Q: The target is an ATP-cone domain-containing protein: MVKFMARQGGLIDFDVNQIIQSIMAAQEAVEMSSFDQALQIAMIVQGKYLHQLVVTPHEIDEEVEDLLMELNPKVARAYITRRVTKLVTQDLQNAAGNQ

The starting nanobody is: EVQLVESGGGVVQPGGSLRLSCAASGFTISSDQMYWYRQAAGIERELIASINPDGTTQYVDSVKGRFTISRDNSENTMYLQMNSLRAEDTGLYYCAKLDSSRRGGRISSGRSLFVWGQGTLVTVSS

In silico complex, binder last:
Amino acid sequence: MVKFMARQGGLIDFDVNQIIQSIMAAQEAVEMSSFDQALQIAMIVQGKYLHQLVVTPHEIDEEVEDLLMELNPKVARAYITRRVTKLVTQDLQNAAGNQ
Amino acid sequence: EVQLVESGGGVVQPGGSLRLSCAASGFTISSDQMYWYRQAAGIERELIASINPDGTTQYVDSVKGRFTISRDNSENTMYLQMNSLRAEDTGLYYCAKLDSSRRGGRISSGRSLFVWGQGTLVTVSS
């Protein structure tokens, strides 16, 4: 059973609810909210990594994006956009902190 | 060979209860994430609930508080206890697991993601 997610600075507890919330945020951005679809995707992703102790955000995002692209491409595009925006924002914050 | 066989469906009045069973063979049910899906006529299969190896469970909102997933590892069997049944609960109920041959692959590679049982029919009718 996956227990941890690798983040910058080490490991944190794996929380499937964060996956659900990330998907629902993308759904809301395109006015296509569905808890049931978000739950289904999150449960499939969790099930895929069942026998792996640690998972990376990259592994999770790739699976979520693949499932969304098959089920609802509009939500998939919103999910990718939100992920890239978070990465750029974090990079800008890190560069400012390094100065 | 991995097989899943559902049973326990039937006709029940609104407000009634049923317990569905999912007998597993070819794998240890407690070693995998297991799912319940249902399908009403003319609608795609929808997730209802799942159970993890550690016993944690998840439910869709429409069944939360009414349905309970459980398993008996000595019988290699999963259950779905359905209480306060409604007409909209009518449909074929399936248990499922992810296909082990697909754990390292992506969903879009042209094979079914799940191993399914045959389904058991639940009819909620006055």

A: All structures here, and all verdicts on whether binding rises, falls or holds, are computed rather than measured.

Q: The binder's Gln58 (numbered sequentially), in CDR2, rests against target Leu39 and Met43. Can I order Q58Y without worrying about losing binding?

A: No, predicted binding drops sharply, and the mutant has no reliable placement on the target. The larger ring may be hard to accommodate in this sequence.

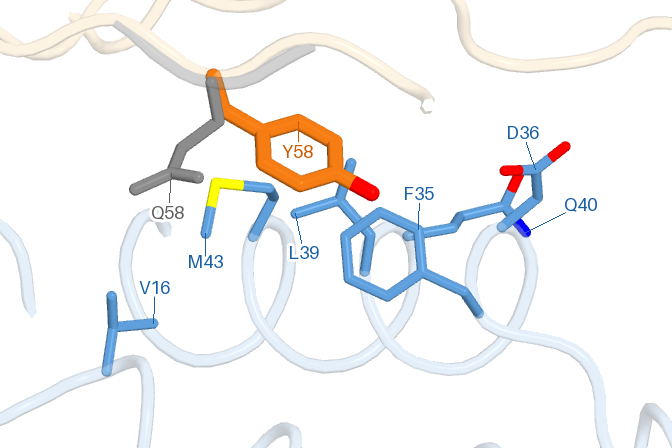
Q58Y overlaid on the parent pose, with the old side chain gray, the new one orange, and target residues, including Leu39 and Met43, blue. Throughout, dashed lines are the polar contacts of just the one model drawn; some don't hold up in repeat predictions, and the text doesn't count them.

Q: Gly104 in CDR3 has no consistent target contact. How does G104F change affinity?

A: It probably lowers it, and the binding mode becomes uncertain. The loop may need glycine's backbone freedom.

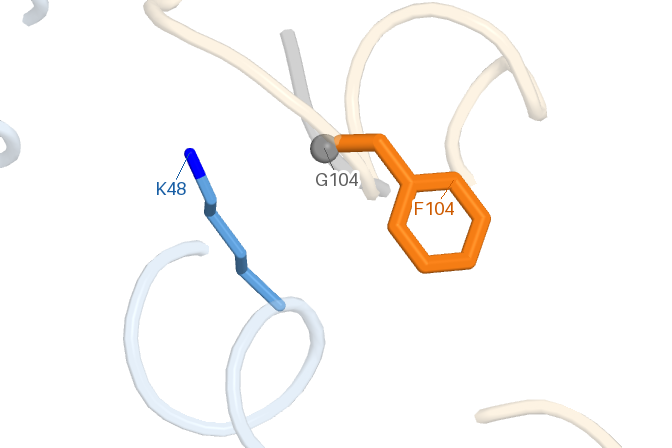
G104F beside target Lys48.

Q: Tyr35 in CDR1 lies against target Met43 and hydrogen-bonds to its backbone. Is Y35R a poorer binder than the parent sequence?

A: Yes, it is predicted to be far poorer, with no convincing complex. A flexible, charged arginine is probably a poor substitute for a rigid ring holding a hydroxyl in place.

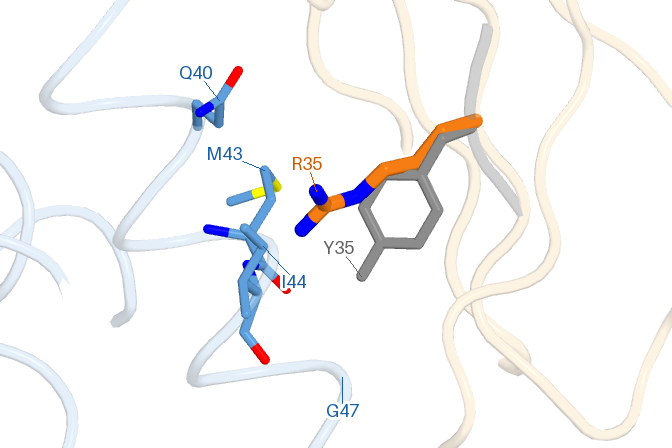
Y35R overlaid on the parent pose near target Met43 and Ile44.

Q: Asn52 in CDR2 touches target Met1. Does N52L make this a weaker binder?

A: No, a stronger one is predicted. Leu52 sits against target Gln46, while the binder's Leu47 gains contact with target Met43 and a backbone hydrogen bond to target Gln40. Leucine may suit the nonpolar stretch of the Gln46 side chain, helping seat the binder on that helix. This mutant becomes the parent sequence.

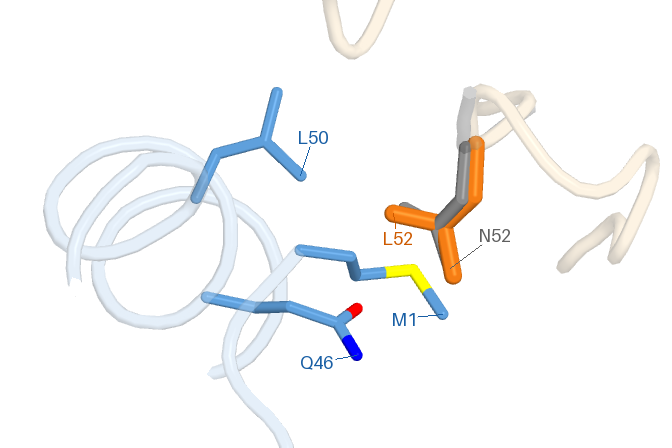
N52L with target Met1, Gln46 and Leu50.

Q: Ser50 in CDR2 contacts target Met43. What's S50K likely to do to binding?

A: Likely diminish it greatly. No dependable arrangement emerges, perhaps because a long, charged lysine cannot fit beside the hydrophobic methionine.

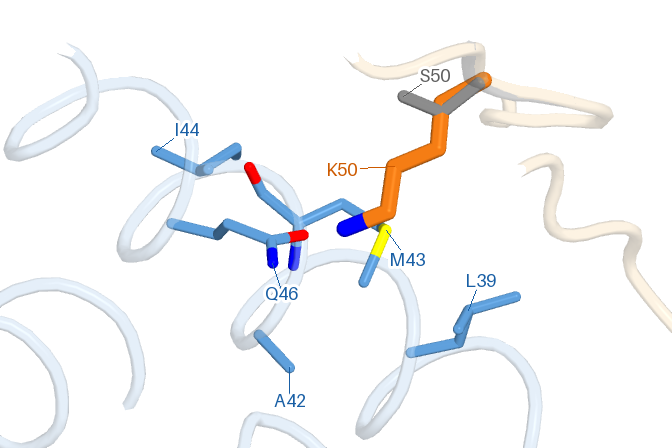
S50K overlaid on the parent pose near target Leu39, Met43 and Gln46.

Q: The binder's Gly104 now grazes target Lys48. G104N: keep or toss, binding-wise?

A: Toss; modelled binding is much worse, and the mutant's placement is unclear. With both an aromatic and a polar replacement faring poorly, a loop shape that needs glycine seems plausible.

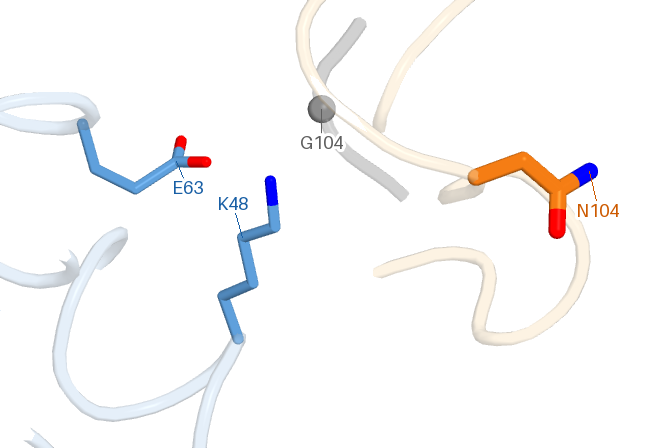
G104N overlaid on the parent pose near target Lys48 and Glu63.

Q: Ser108 in CDR3 leans on target Glu70. Is S108P safe to order without losing binding?

A: No, binding is expected to drop. Proline makes no lasting target contact, and its ring may restrict the backbone unfavorably.

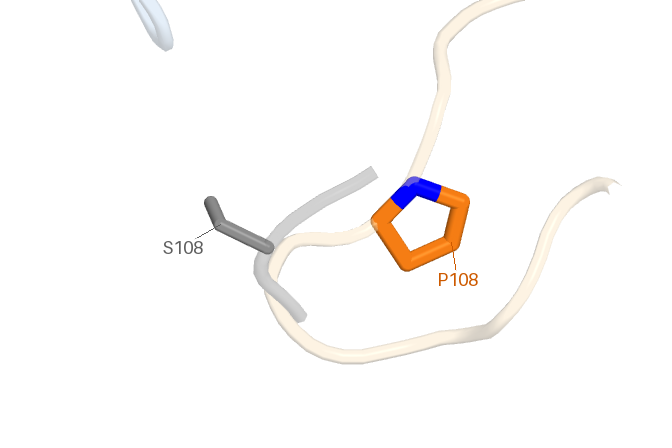
S108P with the parent overlaid on the mutant's pose and no target residue near enough to draw.

Q: How does S108K, replacing that same serine beside target Glu70, change affinity?

A: It probably leaves it about the same. Lysine only brushes Glu70, while binder Ser109 gains a hydrogen bond to that glutamate and binder Arg106 meets target Glu62. This suggests proline's problem is its backbone constraint more than the loss of serine. The parent sequence keeps Ser108.

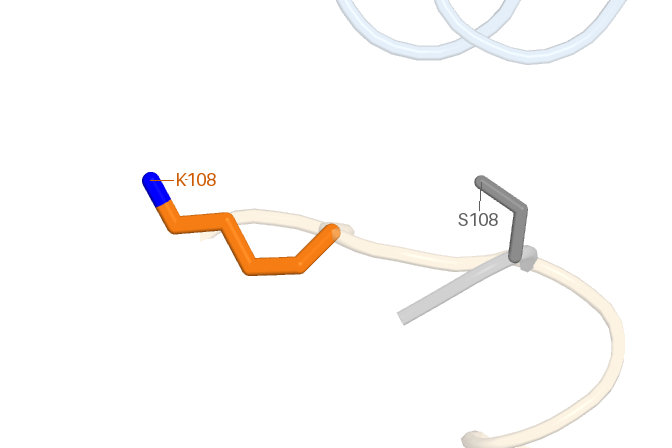
S108K with the parent overlaid on the mutant's pose and no target residue within drawing range.

Q: Gln33 in CDR1 hydrogen-bonds to the backbone of target Met43 and Gly47, and nestles against that glycine. Is Q33F a poorer binder than the parent sequence?

A: Yes, far poorer in the prediction, with no trustworthy bound structure. Phenylalanine's side chain cannot make those hydrogen bonds and may crowd the helix.

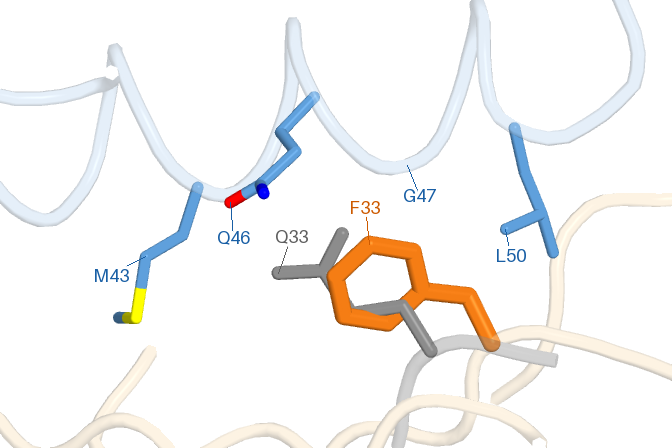
Q33F with target Met43, Gln46, Gly47 and Leu50.

Q: The binder's Leu52 rests on target Gln46. Does L52V weaken binding?

A: Yes, computed binding is much weaker, and the complex is poorly defined. Hydrophobicity alone seems insufficient: valine is shorter than both leucine and asparagine and branches nearer the backbone, which may spoil the fit.

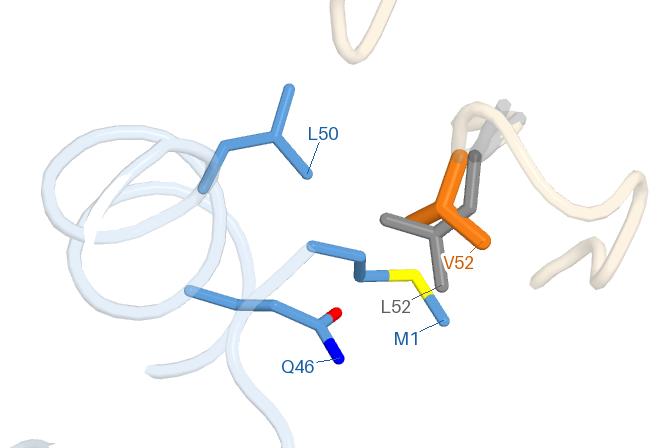
L52V overlaid on the parent pose near target Met1, Gln46 and Leu50.

Q: The binder's Gln58 still touches target Leu39 and Met43. What's Q58Y likely to do in the current parent sequence?

A: Likely enhance binding. Tyr58 keeps both contacts and reaches target Val16, covering a hydrophobic patch that should suit a ring. Only N52L separates this mutant from the earlier Q58Y, so the benefit appears to depend on Leu52, perhaps through how it seats CDR2. The parent sequence now carries N52L/Q58Y.

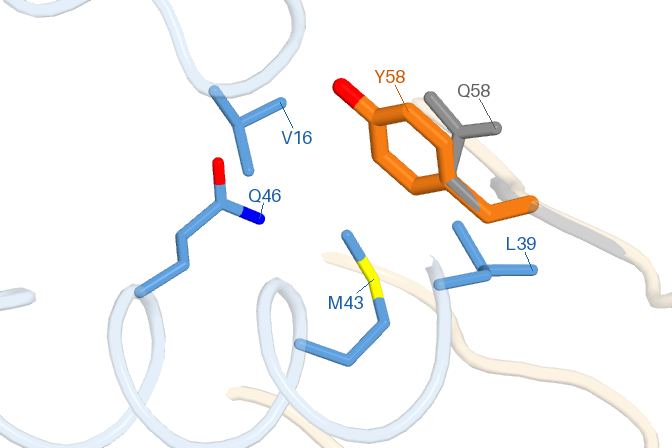
Q58Y with target Val16, Leu39, Met43 and Gln46.

Q: Arg106 in CDR3 forms a salt bridge with target Asp66. R106N: keep or toss?

A: Either; predicted binding is essentially unaffected. Asn106 has no stable target partner and binder Ile107 loses target Leu67, but framework Tyr37 gains a hydrogen bond to target Gln40. The salt bridge may be worth little, or its loss may be offset. Arg106 stays.

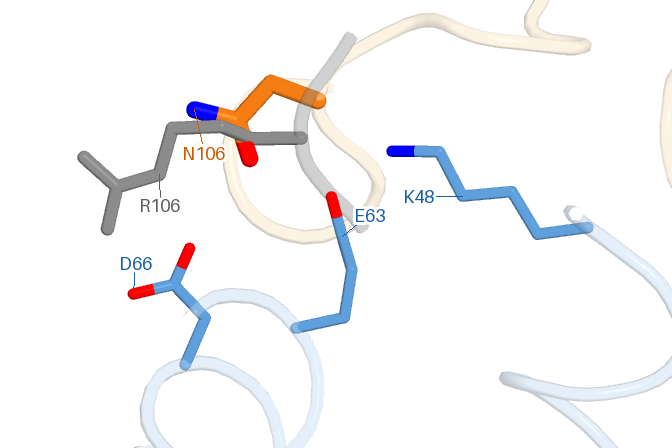
R106N with target Lys48, Glu63 and Asp66.

Q: Can I order Y35N without losing binding, given that binder Tyr35 contacts target Met43 and bonds to its backbone?

A: No, a steep loss is predicted, with no settled binding mode. Asparagine can donate a hydrogen bond, but is probably too short to make this one, and it lacks the ring's surface.

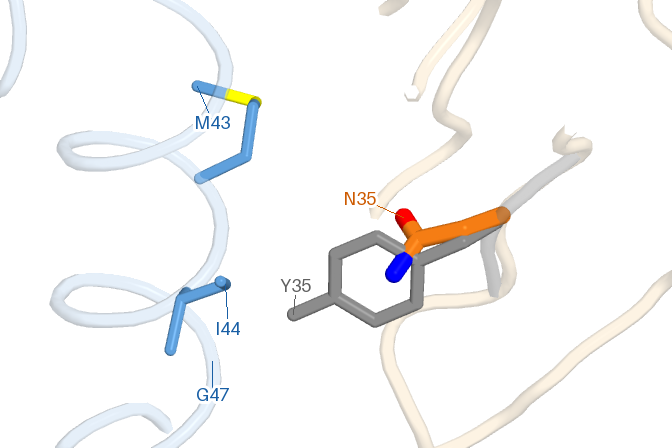
Y35N overlaid on the parent pose near target Met43, Ile44 and Gly47.

Q: Asp32 in CDR1 skims target Leu50 and His51. How does D32H change affinity?

A: Probably very little. His32 makes only glancing contact with Leu50, suggesting a tolerant position at the rim. Binder Tyr37 gains packing and a hydrogen bond with target Gln40, and binder Leu98 meets target Lys48, without evident benefit. The change is not carried forward.

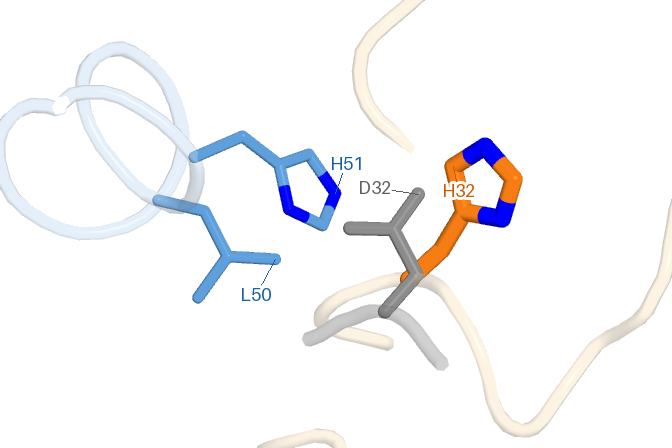
D32H with target Leu50 and His51.

Q: Y35F keeps the binder's ring that lies on target Met43 but removes the hydroxyl bonded to its backbone. Is this a poorer binder than the parent sequence?

A: Yes, it is modelled as far poorer and cannot be placed reliably. Since only the hydroxyl differs, its hydrogen bond looks crucial. Alongside the arginine and asparagine results, this suggests the donor must sit just where tyrosine holds it.

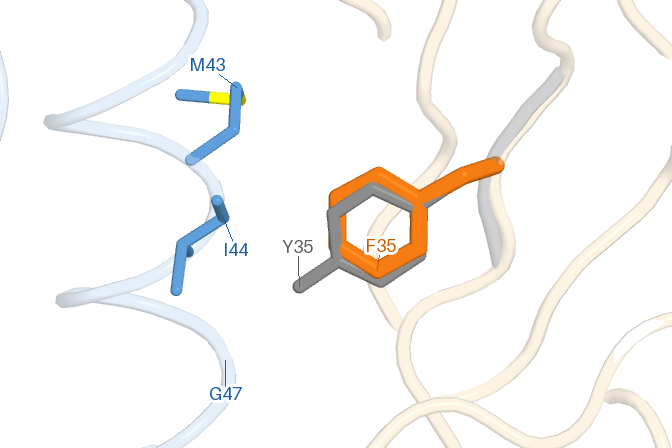
Y35F overlaid on the parent pose near target Met43, Ile44 and Gly47.

Q: The binder's Tyr58 covers target Val16, Leu39 and Met43. Does Y58F make binding weaker?

A: No, predicted binding is about unchanged. Phe58 covers the same residues, and binder Ser109 gains a backbone hydrogen bond to target Glu70. Here the ring seems to do the work without the hydroxyl. The parent sequence retains Tyr58.

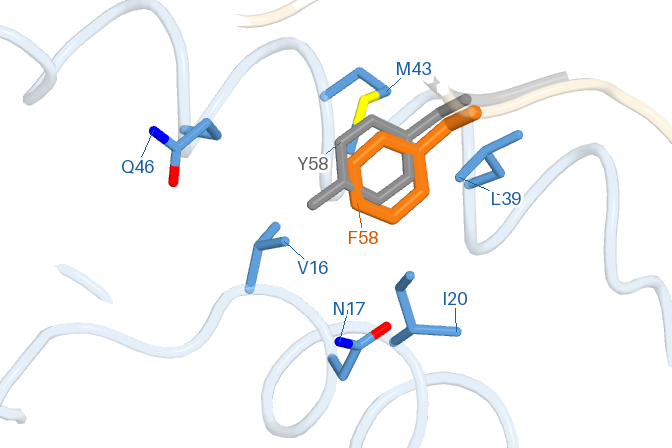
Y58F with target residues including Val16, Leu39 and Met43.

Q: Gly110 in CDR3 has no regular contact with the target. What's G110I likely to do to binding?

A: Likely enhance it. Ile110 fits against target Ile44, Glu70 and Leu71, while binder Tyr37 gains packing and a hydrogen bond with target Gln40. Those Tyr37 contacts also appear with the neutral D32H, so the likelier cause is isoleucine covering hydrophobic surface that glycine cannot reach. The change is kept.

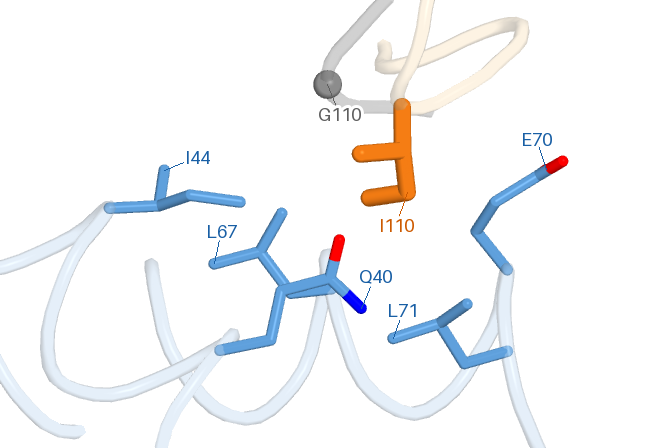
G110I with target residues including Ile44, Glu70 and Leu71.

Q: Which mutant ranks best overall?

A: N52L/Q58Y/G110I, which has a confidently modelled interface and is predicted to bind far better than the start: EVQLVESGGGVVQPGGSLRLSCAASGFTISSDQMYWYRQAAGIERELIASILPDGTTYYVDSVKGRFTISRDNSENTMYLQMNSLRAEDTGLYYCAKLDSSRRGGRISSIRSLFVWGQGTLVTVSS

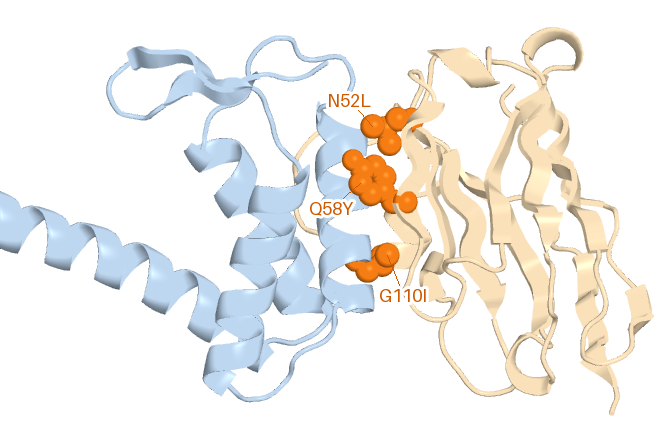
The whole complex, with the target pale blue, the binder pale orange and the N52L/Q58Y/G110I side chains as orange spheres.

Q: What does this target want from a binder?

A: The predictions favor precise hydrogen bonds to the target backbone at Met43 and Gly47, supplied by binder Gln33 and Tyr35, with hydrophobic packing around them. That means leucine at binder position 52 against target Gln46 and, with it in place, tyrosine or phenylalanine at 58 over target Val16, Leu39 and Met43. Isoleucine at binder position 110 adds cover for target Ile44 and Leu71.

On the binder, they also favor keeping the small Ser50 and flexible Gly104, and avoiding phenylalanine at 33, valine at 52, proline at 108 and loss of the Tyr35 hydroxyl. The charge changes tried at 32, 106 and 108 make little predicted difference.